# Shaping a minibinder for a streptococcal hydrolase

The target is a hydrolase from Streptococcus, or possibly one domain of it. The site is a mostly helical surface, bordered by loops, that mixes charged, aromatic and aliphatic side chains. None of these binders has been made or tested, and all structures and binding effects are computed.

Target sequence: MQFVFDIDGTICFDRFQIDARIKAILKDAANYGHQISFASARSYRDCIDVLGQELSQKTVIGLNGGLAYKAGELILEKPMNHRAFDLALYYCHRYQLPYFVDDDFNYAHHLEQFIPFIHSVDPLKLAKEVGVEDLKHPIKMVVFFGNHLDKIAEVSHHLAKLEQLDITFHDDESCLYLNPKEVTKSSTIQELFDHDFVAFGNDRNDIAMFQAAVYSVQVGDFADLSPFADTQVLLRQDYHQAVADKIHETFEKFRA

Starting minibinder, 64 residues: MDLDFDPEERKEFKKFLKDLLRKRLVYFKGKNGRPKPHILDEDGRLVEADNPEEALEEFLEEYL

Folding the sequences together gives this model.
């Protein structure tokens, strides 16, 4: 069976490491006749440290479906339309908005101020910061509004008129996330795999993946995901062990 | 691309886009081994442009 795991909030709870018990059962998947893959909002470069040497060689879907790596090599990318990217850059110039842009591995940014977002980018320093004019295949962009919250409606409206982007506002960060239209974890899973899969996830970006999976396991209690989960793991005391046990139970359920 | 810009916004956007596209010009050795200007198309591919200024204007006219 093919298994697909979200990372943050599903198998990684501190953004930096996966508990040794969870890693151990994931590495044992082949003994059950299973293949494992990962699907994350992070770029692949930002998954390498968390996954470690062995697990980072599996299929890793990054940027919410915008890219995929296998055996450390790029196998799929879904760049945003360059016109939409250029319009986003125009608004960043016009309103002096900080931004961050990913391609398949490298990144560009114009962060005039220290923004906490940059601390989670490329922890192993494997990528290059490049000029924004040197990004040939931009995939995901984040635009930070800070004290310019009155500009969000105008900028999002004009970007949305192009019908080339999926636009998400993150209220807690006061930013827009710009992704290619109709590119999701689910759409990329279905492009990469022509067979059934089991999904583990925790959040809104996992809903479509759960709908496409033959079996879905929710980690935590996010209410909007729960209607699409076949089973659930609650994050109580010893939750690292509880997640490891649920993975083991699910591996036994689908044993080849 | 269907942008609802007023005339001043459209002018500012065109100026910004021209400046950005000029920064993206790359000189690549052609098949003859001589450096030739290349511009990104809408698919992100480098294409040879004998007259990059004219190509940028035509590109903008088709988009806006």
């Amino acid at each position: 069976m093919q298994f697909v795991f979200d990372i943050d909030g599903t198998i990684c709870f501190d953004r930096f490491q996966i508990d040794a018990r969870i890693k151990a059962i994931l590495k044992d998947a082949a003994n059950y006749g299973h293949q494992i893959s990962f699907a994350s909002a992070r770029s692949y470069r930002d998954c390498i440290d968390v996954l470690g040497q062995e697990l980072s060689q599996k299929t890793v879907i990054g940027l919410n479906g915008g890219l995929a790596y296998k055996a450390g090599e790029l196998i799929l990318e879904k760049p945003m339309n360059h016109r939409a990217f250029d319009l986003a850059l125009y608004y960043c110039h016009r309103y002096q908005l900080p931004y961050f842009v990913d391609d398949d591995f490298n990144y560009a940014h114009h962060l005039e101020q220290f923004i906490p977002f940059i601390h989670s980018v490329d922890p192993l320093k494997l990528a290059k910061e490049v000029g924004v004019e040197d990004l040939k295949h931009p995939i995901k962009m984040v635009v930070f509004f800070g004290n310019h919250l009155d500009k969000i409606a105008e900028v999002s409206h004009h970007l949305a008129k192009l019908e080339q982007l999926d636009i998400t506002f993150h209220d807690d960060e006061s930013c827009l996330y710009l992704n290619p239209k109709e590119v999701t974890k689910s759409s990329t899973i279905q492009e990469l795999f022509d067979h059934d899969f089991v999904a583990f996830g925790n959040d809104r970006n996992d809903i479509a993946m759960f709908q496409a999976a033959v079996y879905s396991v929710q980690v935590g209690d996010f209410a909007d995901l729960s209607p699409f989960a076949d089973t659930q793991v609650l994050l109580r005391q010893d939750y690292h062990q509880a997640v490891a046990d649920k993975i083991h139970e699910t591996f036994e359920k689908f044993r080849a | 691309m269907d942008l609802d810009f007023d005339p001043e916004e459209r002018k500012e956007f065109k100026k910004f886009l021209k400046d950005l596209l000029r920064k993206r010009l790359v000189y690549f050795k052609g098949k003859n081994g001589r450096p030739k200007p290349h511009i990104l198309d809408e698919d992100g591919r480098l294409v040879e442009a004998d007259n990059p200024e004219e190509a940028l204007e035509e590109f903008l006219e088709e988009y806006l």

Every mutation is in the binder. Each mutant is built on, and compared with, the best design so far, called the template.

## In and around the first helix

Problem: What happens on changing glutamate 9 to leucine and arginine 24 to asparagine?

Solution: Predicted binding is much weaker. In the template, these first-helix residues form salt bridges, Glu9 with the target's Arg94 and Arg24 with its Asp86. Neutral replacements cannot keep either pairing, which may explain why the mutant finds no reliable pose.

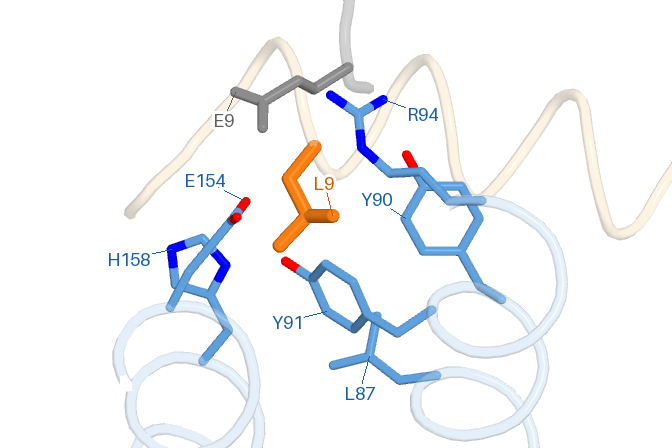
Glutamate 9 to leucine near the target's Tyr90 and Arg94, with the old side chain gray, the new one orange and target residues blue. The close-ups each come from a single predicted structure, whose polar contacts are dashed; some don't hold up in repeat predictions, and the text doesn't count them.

Problem: How does the binder respond to leucine 3 to phenylalanine, glutamate 9 to lysine, lysine 23 to phenylalanine and tyrosine 63 to phenylalanine?

Solution: Predicted affinity falls sharply. Leu3, Lys23 and Tyr63 originally rest against the target's Leu87, Glu133 and Arg83, respectively. Lys9 would bring a positive charge toward the target's Arg94, but with the new pose uncertain, repulsion is only one possible cause.

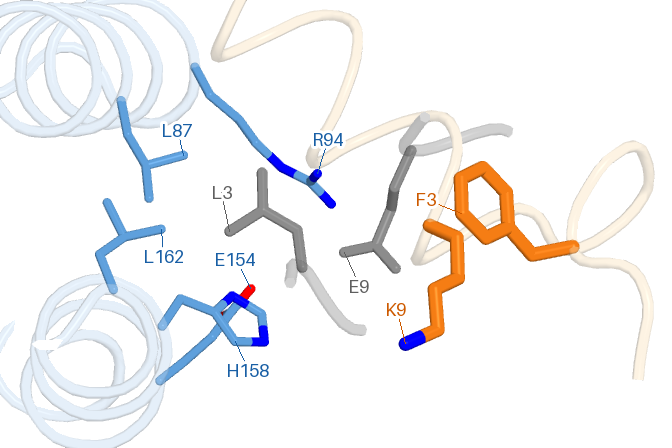
Leucine 3 to phenylalanine and glutamate 9 to lysine, overlaid on the template's pose near the target's Leu87 and Arg94.

Problem: What follows from phenylalanine 13 to proline, leucine 40 to isoleucine, glutamate 42 to lysine and tyrosine 63 to histidine?

Solution: The mutant is predicted to bind far more weakly, and has no dependable pose. Proline is a plausible culprit, since it disrupts helices and removes the ring lying against the target's Leu87 and Tyr90. The other changes, beside the target's His82 and Arg83, may contribute.

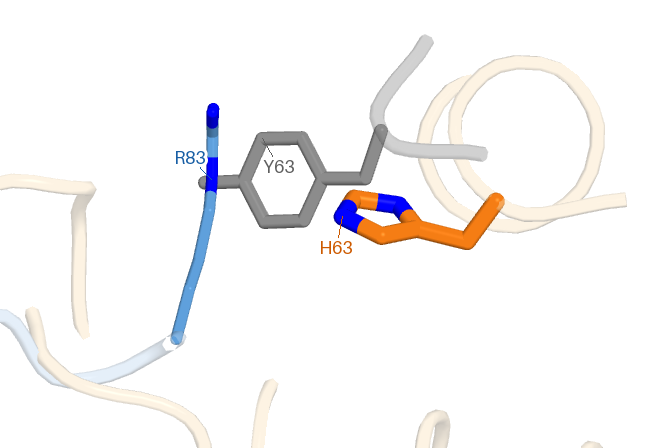
Tyrosine 63 to histidine, overlaid on the template's pose beside the target's Arg83.

Problem: What is the effect of aspartate 4 to histidine with glutamate 9 to tyrosine?

Solution: Much lower affinity is predicted. Asp4, in the opening loop, pairs with the target's Lys161, as Glu9 does with its Arg94. Removing both acids plausibly loosens this end of the binder, although the mutant cannot be placed with confidence.

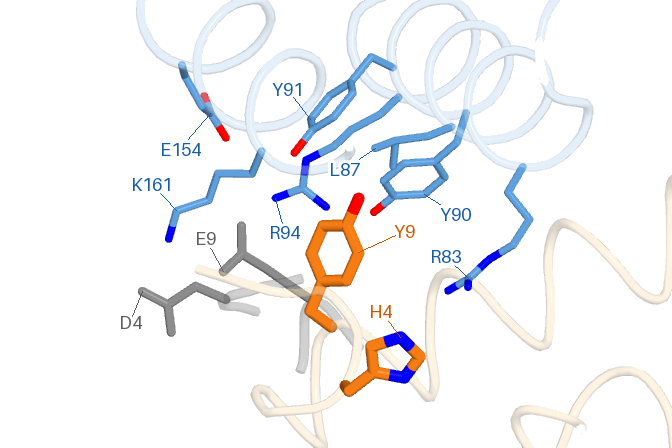
Glutamate 9 to tyrosine and aspartate 4 to histidine, with the target's Tyr90, Arg94 and Lys161.

Problem: What about glutamate 9 to aspartate and lysine 23 to glutamate?

Solution: Modelled binding is far weaker, with no settled pose. Asp9 keeps the charge but has less reach, while Glu23 would set an acid against the target's Glu133. Either could be responsible.

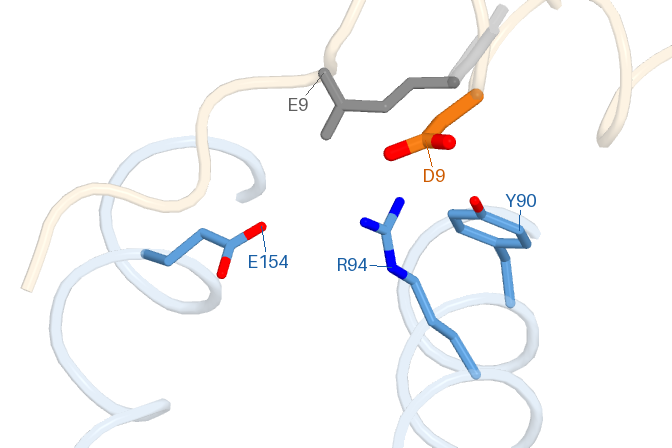
Glutamate 9 to aspartate, overlaid on the template's pose near the target's Arg94 and Glu154.

Problem: How do leucine 3 to phenylalanine, glutamate 9 to leucine, arginine 24 to asparagine and glutamate 42 to arginine act together?

Solution: Predicted affinity is lower. As in the first mutant, the partners of the target's Arg94 and Asp86 are gone. The drop is milder with Phe3 and Arg42 added, but the pose is too uncertain to show why.

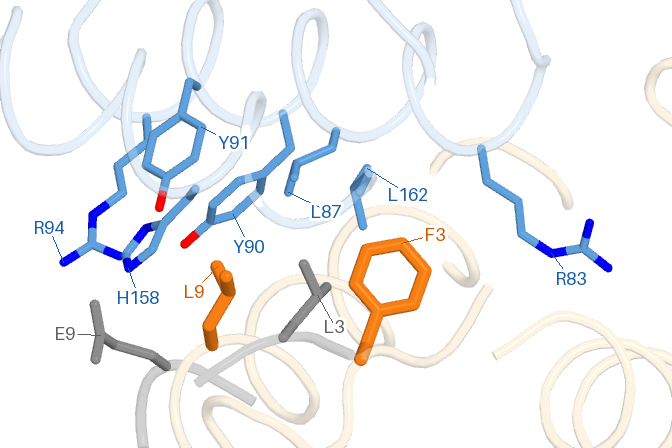
Glutamate 9 to leucine and leucine 3 to phenylalanine, near the target's Leu87, Tyr90 and Arg94.

Problem: What comes of phenylalanine 5 to leucine with glutamate 9 to threonine?

Solution: Binding is predicted to weaken, and no clear pose emerges. Phe5 lies against the target's His158, and leucine keeps its hydrophobic character. Threonine lacks both the length and the charge of glutamate, making it the likelier cause.

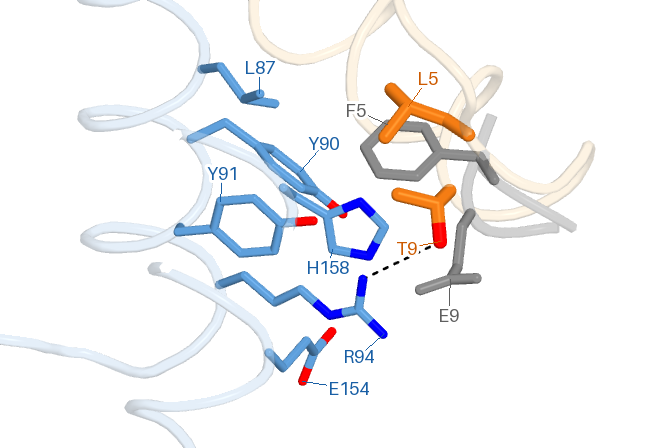
Glutamate 9 to threonine and phenylalanine 5 to leucine, near the target's Arg94 and His158.

Problem: How does the template take leucine 17 to asparagine and lysine 23 to histidine?

Solution: Computed affinity is much lower. Leu17 packs against the target's Asp86, and Lys23 against its Glu133. Asparagine is more polar and less suited to a helix, and histidine is mostly uncharged, so both could hurt. No trustworthy pose is available to check this.

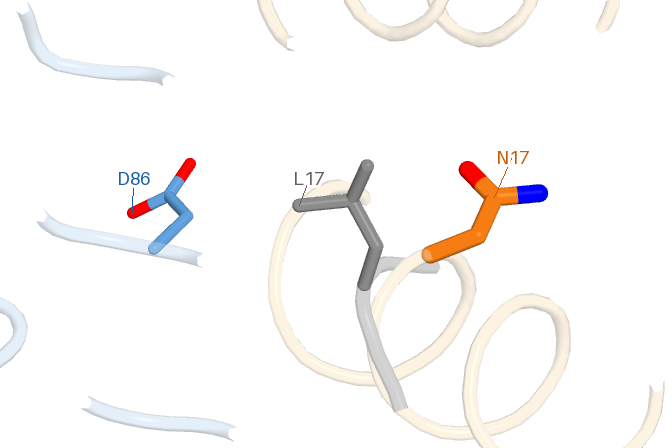
Leucine 17 to asparagine, overlaid on the template's pose beside the target's Asp86.

## The aromatic patch and the chain ends

Problem: What results from phenylalanine 5 to leucine, phenylalanine 13 to tyrosine, leucine 46 to phenylalanine and tyrosine 63 to methionine?

Solution: Predicted binding is about the same, so the template stays. Leu5 still meets the target's His158, and Tyr13 its Leu87 and Tyr90. Met63 keeps the packing on the target's Arg83 and adds a backbone hydrogen bond, while Phe46 makes no lasting contact. The binder's Glu9 gains a hydrogen bond to the target's Tyr91, but the changes bring no net benefit.

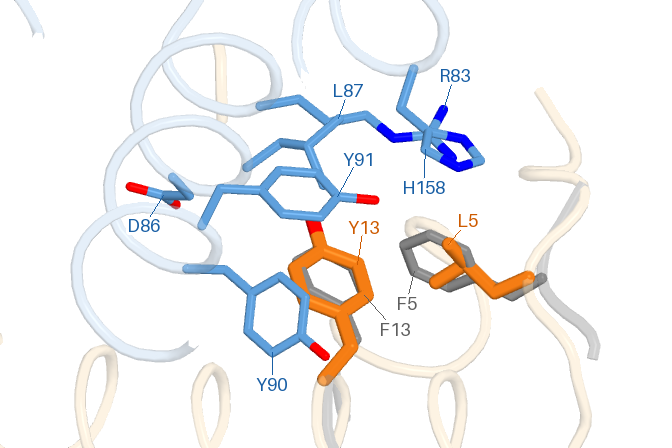
Phenylalanine 13 to tyrosine and phenylalanine 5 to leucine, with the target's Leu87, Tyr90 and His158.

Problem: What do glutamate 12 to lysine and phenylalanine 16 to glutamate do?

Solution: They make predicted binding far weaker and leave the pose unresolved. Glu12 hydrogen-bonds to the target's Tyr90 and pairs with its Arg94, which lysine would probably repel. Phe16 covers the target's Leu89, Tyr90 and His93, a patch likely ill suited to an acid.

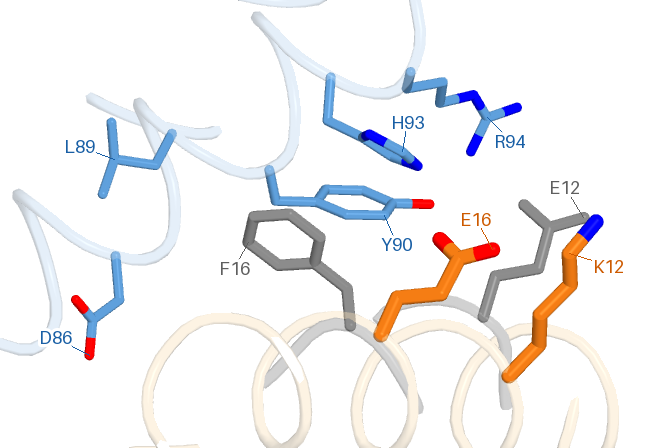
Phenylalanine 16 to glutamate and glutamate 12 to lysine, overlaid on the template's pose near the target's Leu89, Tyr90, His93 and Arg94.

Problem: What is the result of aspartate 2 to lysine, phenylalanine 13 to tyrosine, arginine 45 to asparagine and leucine 60 to valine?

Solution: Predicted affinity is higher, and this mutant becomes the template. Tyr13 preserves the packing on the target's Leu87 and Tyr90, Lys2 only grazes its Lys161, and Asn45 and Val60 make no steady contact. The target's Arg83 gains a backbone hydrogen bond with the binder's Tyr63 and loses packing with its Met1. These small shifts do not clearly explain the gain.

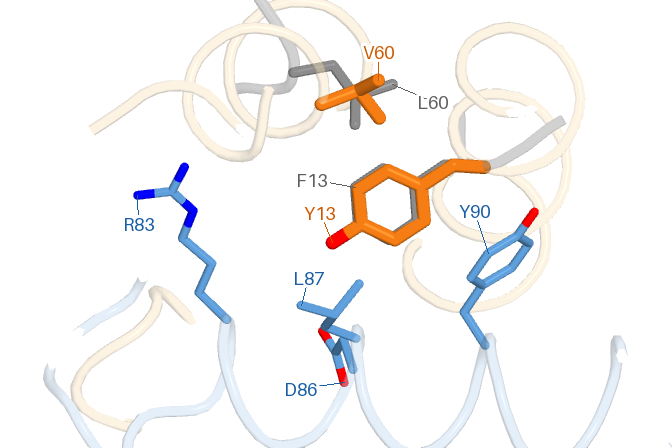
Phenylalanine 13 to tyrosine and leucine 60 to valine, with the target's Arg83, Leu87 and Tyr90.

Problem: What changes with tyrosine 63 to methionine and leucine 64 to alanine?

Solution: Stronger binding is predicted, and both mutations are kept. Met63, ending the second helix, retains the packing and backbone hydrogen bond with the target's Arg83 but leaves its Asp86. Ala64 gives up a faint touch on that arginine. A flexible side chain may fit better here, though Met63 also appeared in a mutant with no net gain.

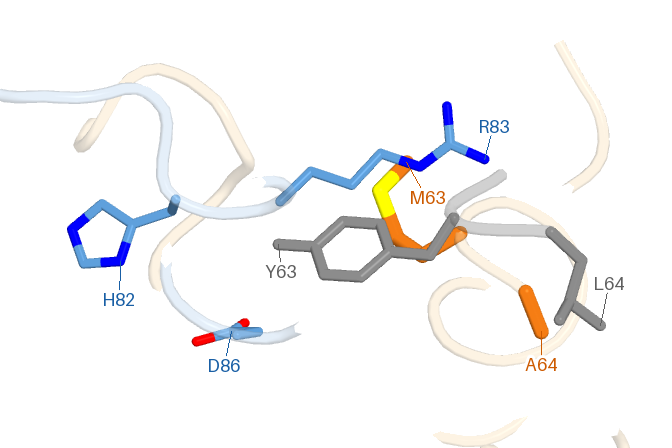
Tyrosine 63 to methionine and leucine 64 to alanine, beside the target's Arg83 and Asp86.

## The acidic patch and the rim

Problem: How does leucine 20 to lysine fare alongside aspartate 41 to threonine?

Solution: Predicted affinity drops steeply. Lys20 keeps the packing on the target's Asp86 and adds a salt bridge, while Thr41 loses a slight touch on its His82. However, the binder's Glu42 now lies near that same aspartate, like charge against like, and its Met1, Phe5 and Lys23 lose packing. A new salt bridge apparently cannot offset the wider disturbance.

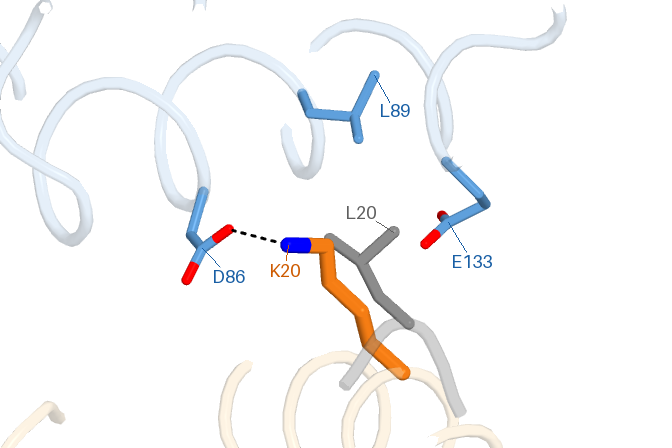
Leucine 20 to lysine, with the target's Asp86, Leu89 and Glu133.

Problem: What happens with aspartate 4 to phenylalanine, phenylalanine 16 to tyrosine, leucine 20 to methionine and glutamate 42 to tyrosine?

Solution: Modelled binding is weaker. Phe4 trades the salt bridge to the target's Lys161 for packing on its Leu87, Tyr90 and His158. Tyr16 keeps the old contacts, but Met20 leaves the target's Asp86. Tyr42 loses the hydrogen bonds that Glu42 makes in this template to the target's Asn81 and His82 backbone. The losses seem to outweigh the new packing.

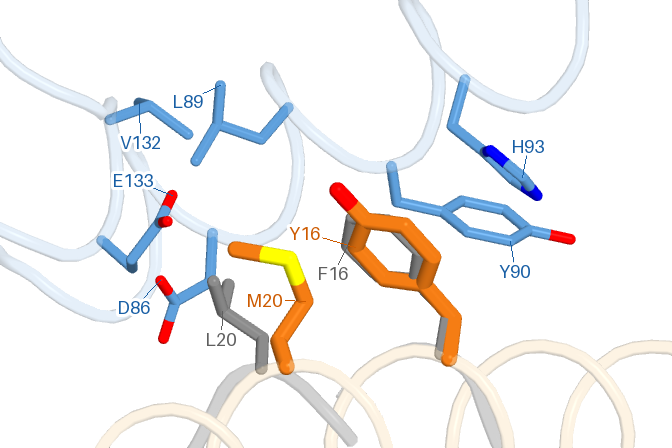
Phenylalanine 16 to tyrosine and leucine 20 to methionine, near the target's Asp86, Leu89, Tyr90 and His93.

Problem: What is the effect of phenylalanine 5 to leucine with leucine 46 to tyrosine?

Solution: Predicted binding is stronger, giving a new template. Position 5 moves from the target's Tyr90 to its His158, and Tyr46, on the third strand, gains packing on its Lys136. The binder's Glu9 loses its salt bridge to the target's Arg94 but packs on Tyr90 and hydrogen-bonds to Tyr91 there. That bridge thus seems dispensable, and neither mutation can take sole credit.

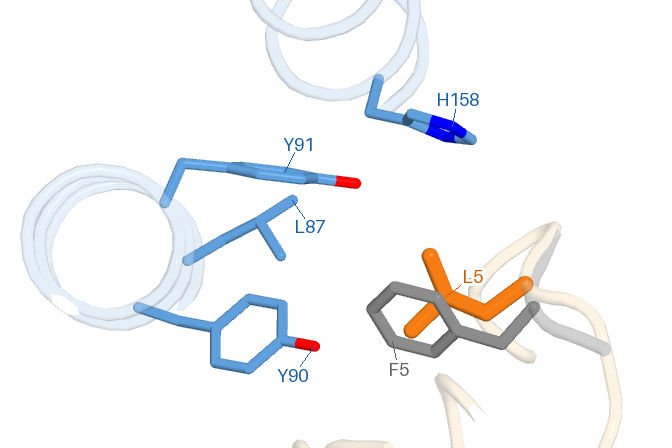
Phenylalanine 5 to leucine, with the target's Tyr90, Tyr91 and His158.

Problem: What follows from phenylalanine 28 to leucine, aspartate 43 to asparagine, alanine 49 to valine and glutamate 62 to methionine?

Solution: Affinity is predicted to be higher, and all are carried forward. Positions 28 and 49 have no steady target contact before or after, while 43 and 62 still only brush the target's Asn81 and Arg83. The contacts do not account for the improvement.

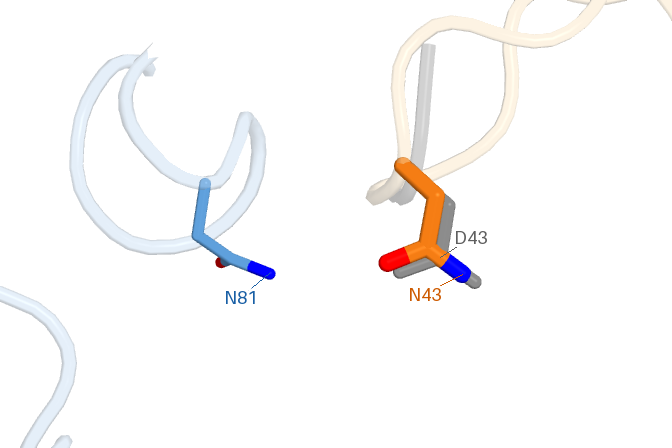
Aspartate 43 to asparagine, beside the target's Asn81.

Problem: How does the binder respond to leucine 21 to tyrosine and valine 26 to serine?

Solution: Predicted affinity is lower, so the template stands. Tyr21 turns a glancing contact with the target's Asp86 into packing and a hydrogen bond, while the binder's Asp4 loses a backbone hydrogen bond to the target's His158. Position 26 has no steady target contact, but serine is less suited to a strand than valine and may unsettle the fold.

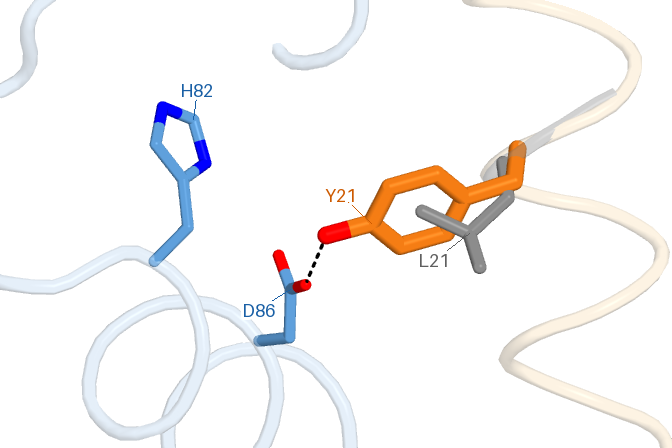
Leucine 21 to tyrosine, with the target's His82 and Asp86.

## The whole interface

The best design is the template that gained Leu28, Asn43, Val49 and Met62, on top of Lys2, Leu5, Tyr13, Asn45, Tyr46, Val60, Met63 and Ala64. It is predicted to bind much more strongly than the start, with a confidently modelled interface.

Final sequence: MKLDLDPEERKEYKKFLKDLLRKRLVYLKGKNGRPKPHILDENGNYVEVDNPEEALEEFVEMMA

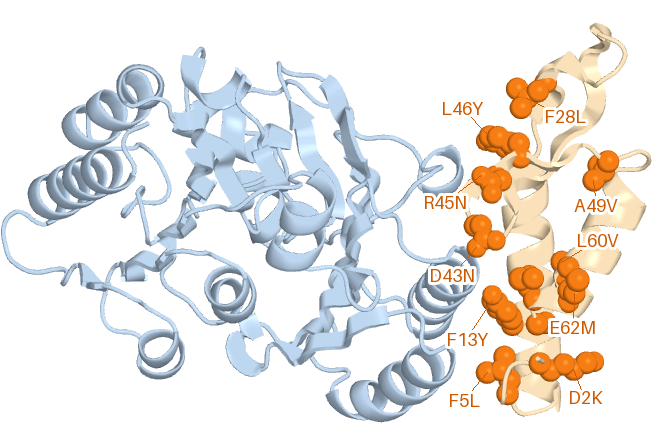
The final complex, with the target pale blue, the binder pale orange and side chains that differ from the start as orange spheres.

Because mutations always came in groups, preferences at single positions are inferences. The predictions favor a first helix with aromatic rings at 13 and 16, covering the target's Leu87, Leu89, Tyr90 and His93. They favor glutamate at 9, against the target's Tyr90, Tyr91 and Arg94, and at 12, pairing with that arginine. Toward the target's Asp86 and Glu133, they favor leucines at 17 and 20 and basic residues at 23 and 24.

At the rim, the favored binder sets Leu3 against the target's Leu87, Asp4 against its Lys161 and Leu5 against its His158. Glu42 hydrogen-bonds to the target's Asn81 and His82, Tyr46 meets its Lys136, and Met63 lies along its Arg83.

The predictions argue against replacing Glu9, putting proline in the first helix, reversing paired charges or placing an acid on the aromatic patch. Extra polar bonds to the target's Asp86 came with weaker predicted binding, so a new contact is worth judging by what the rest of the design gives up.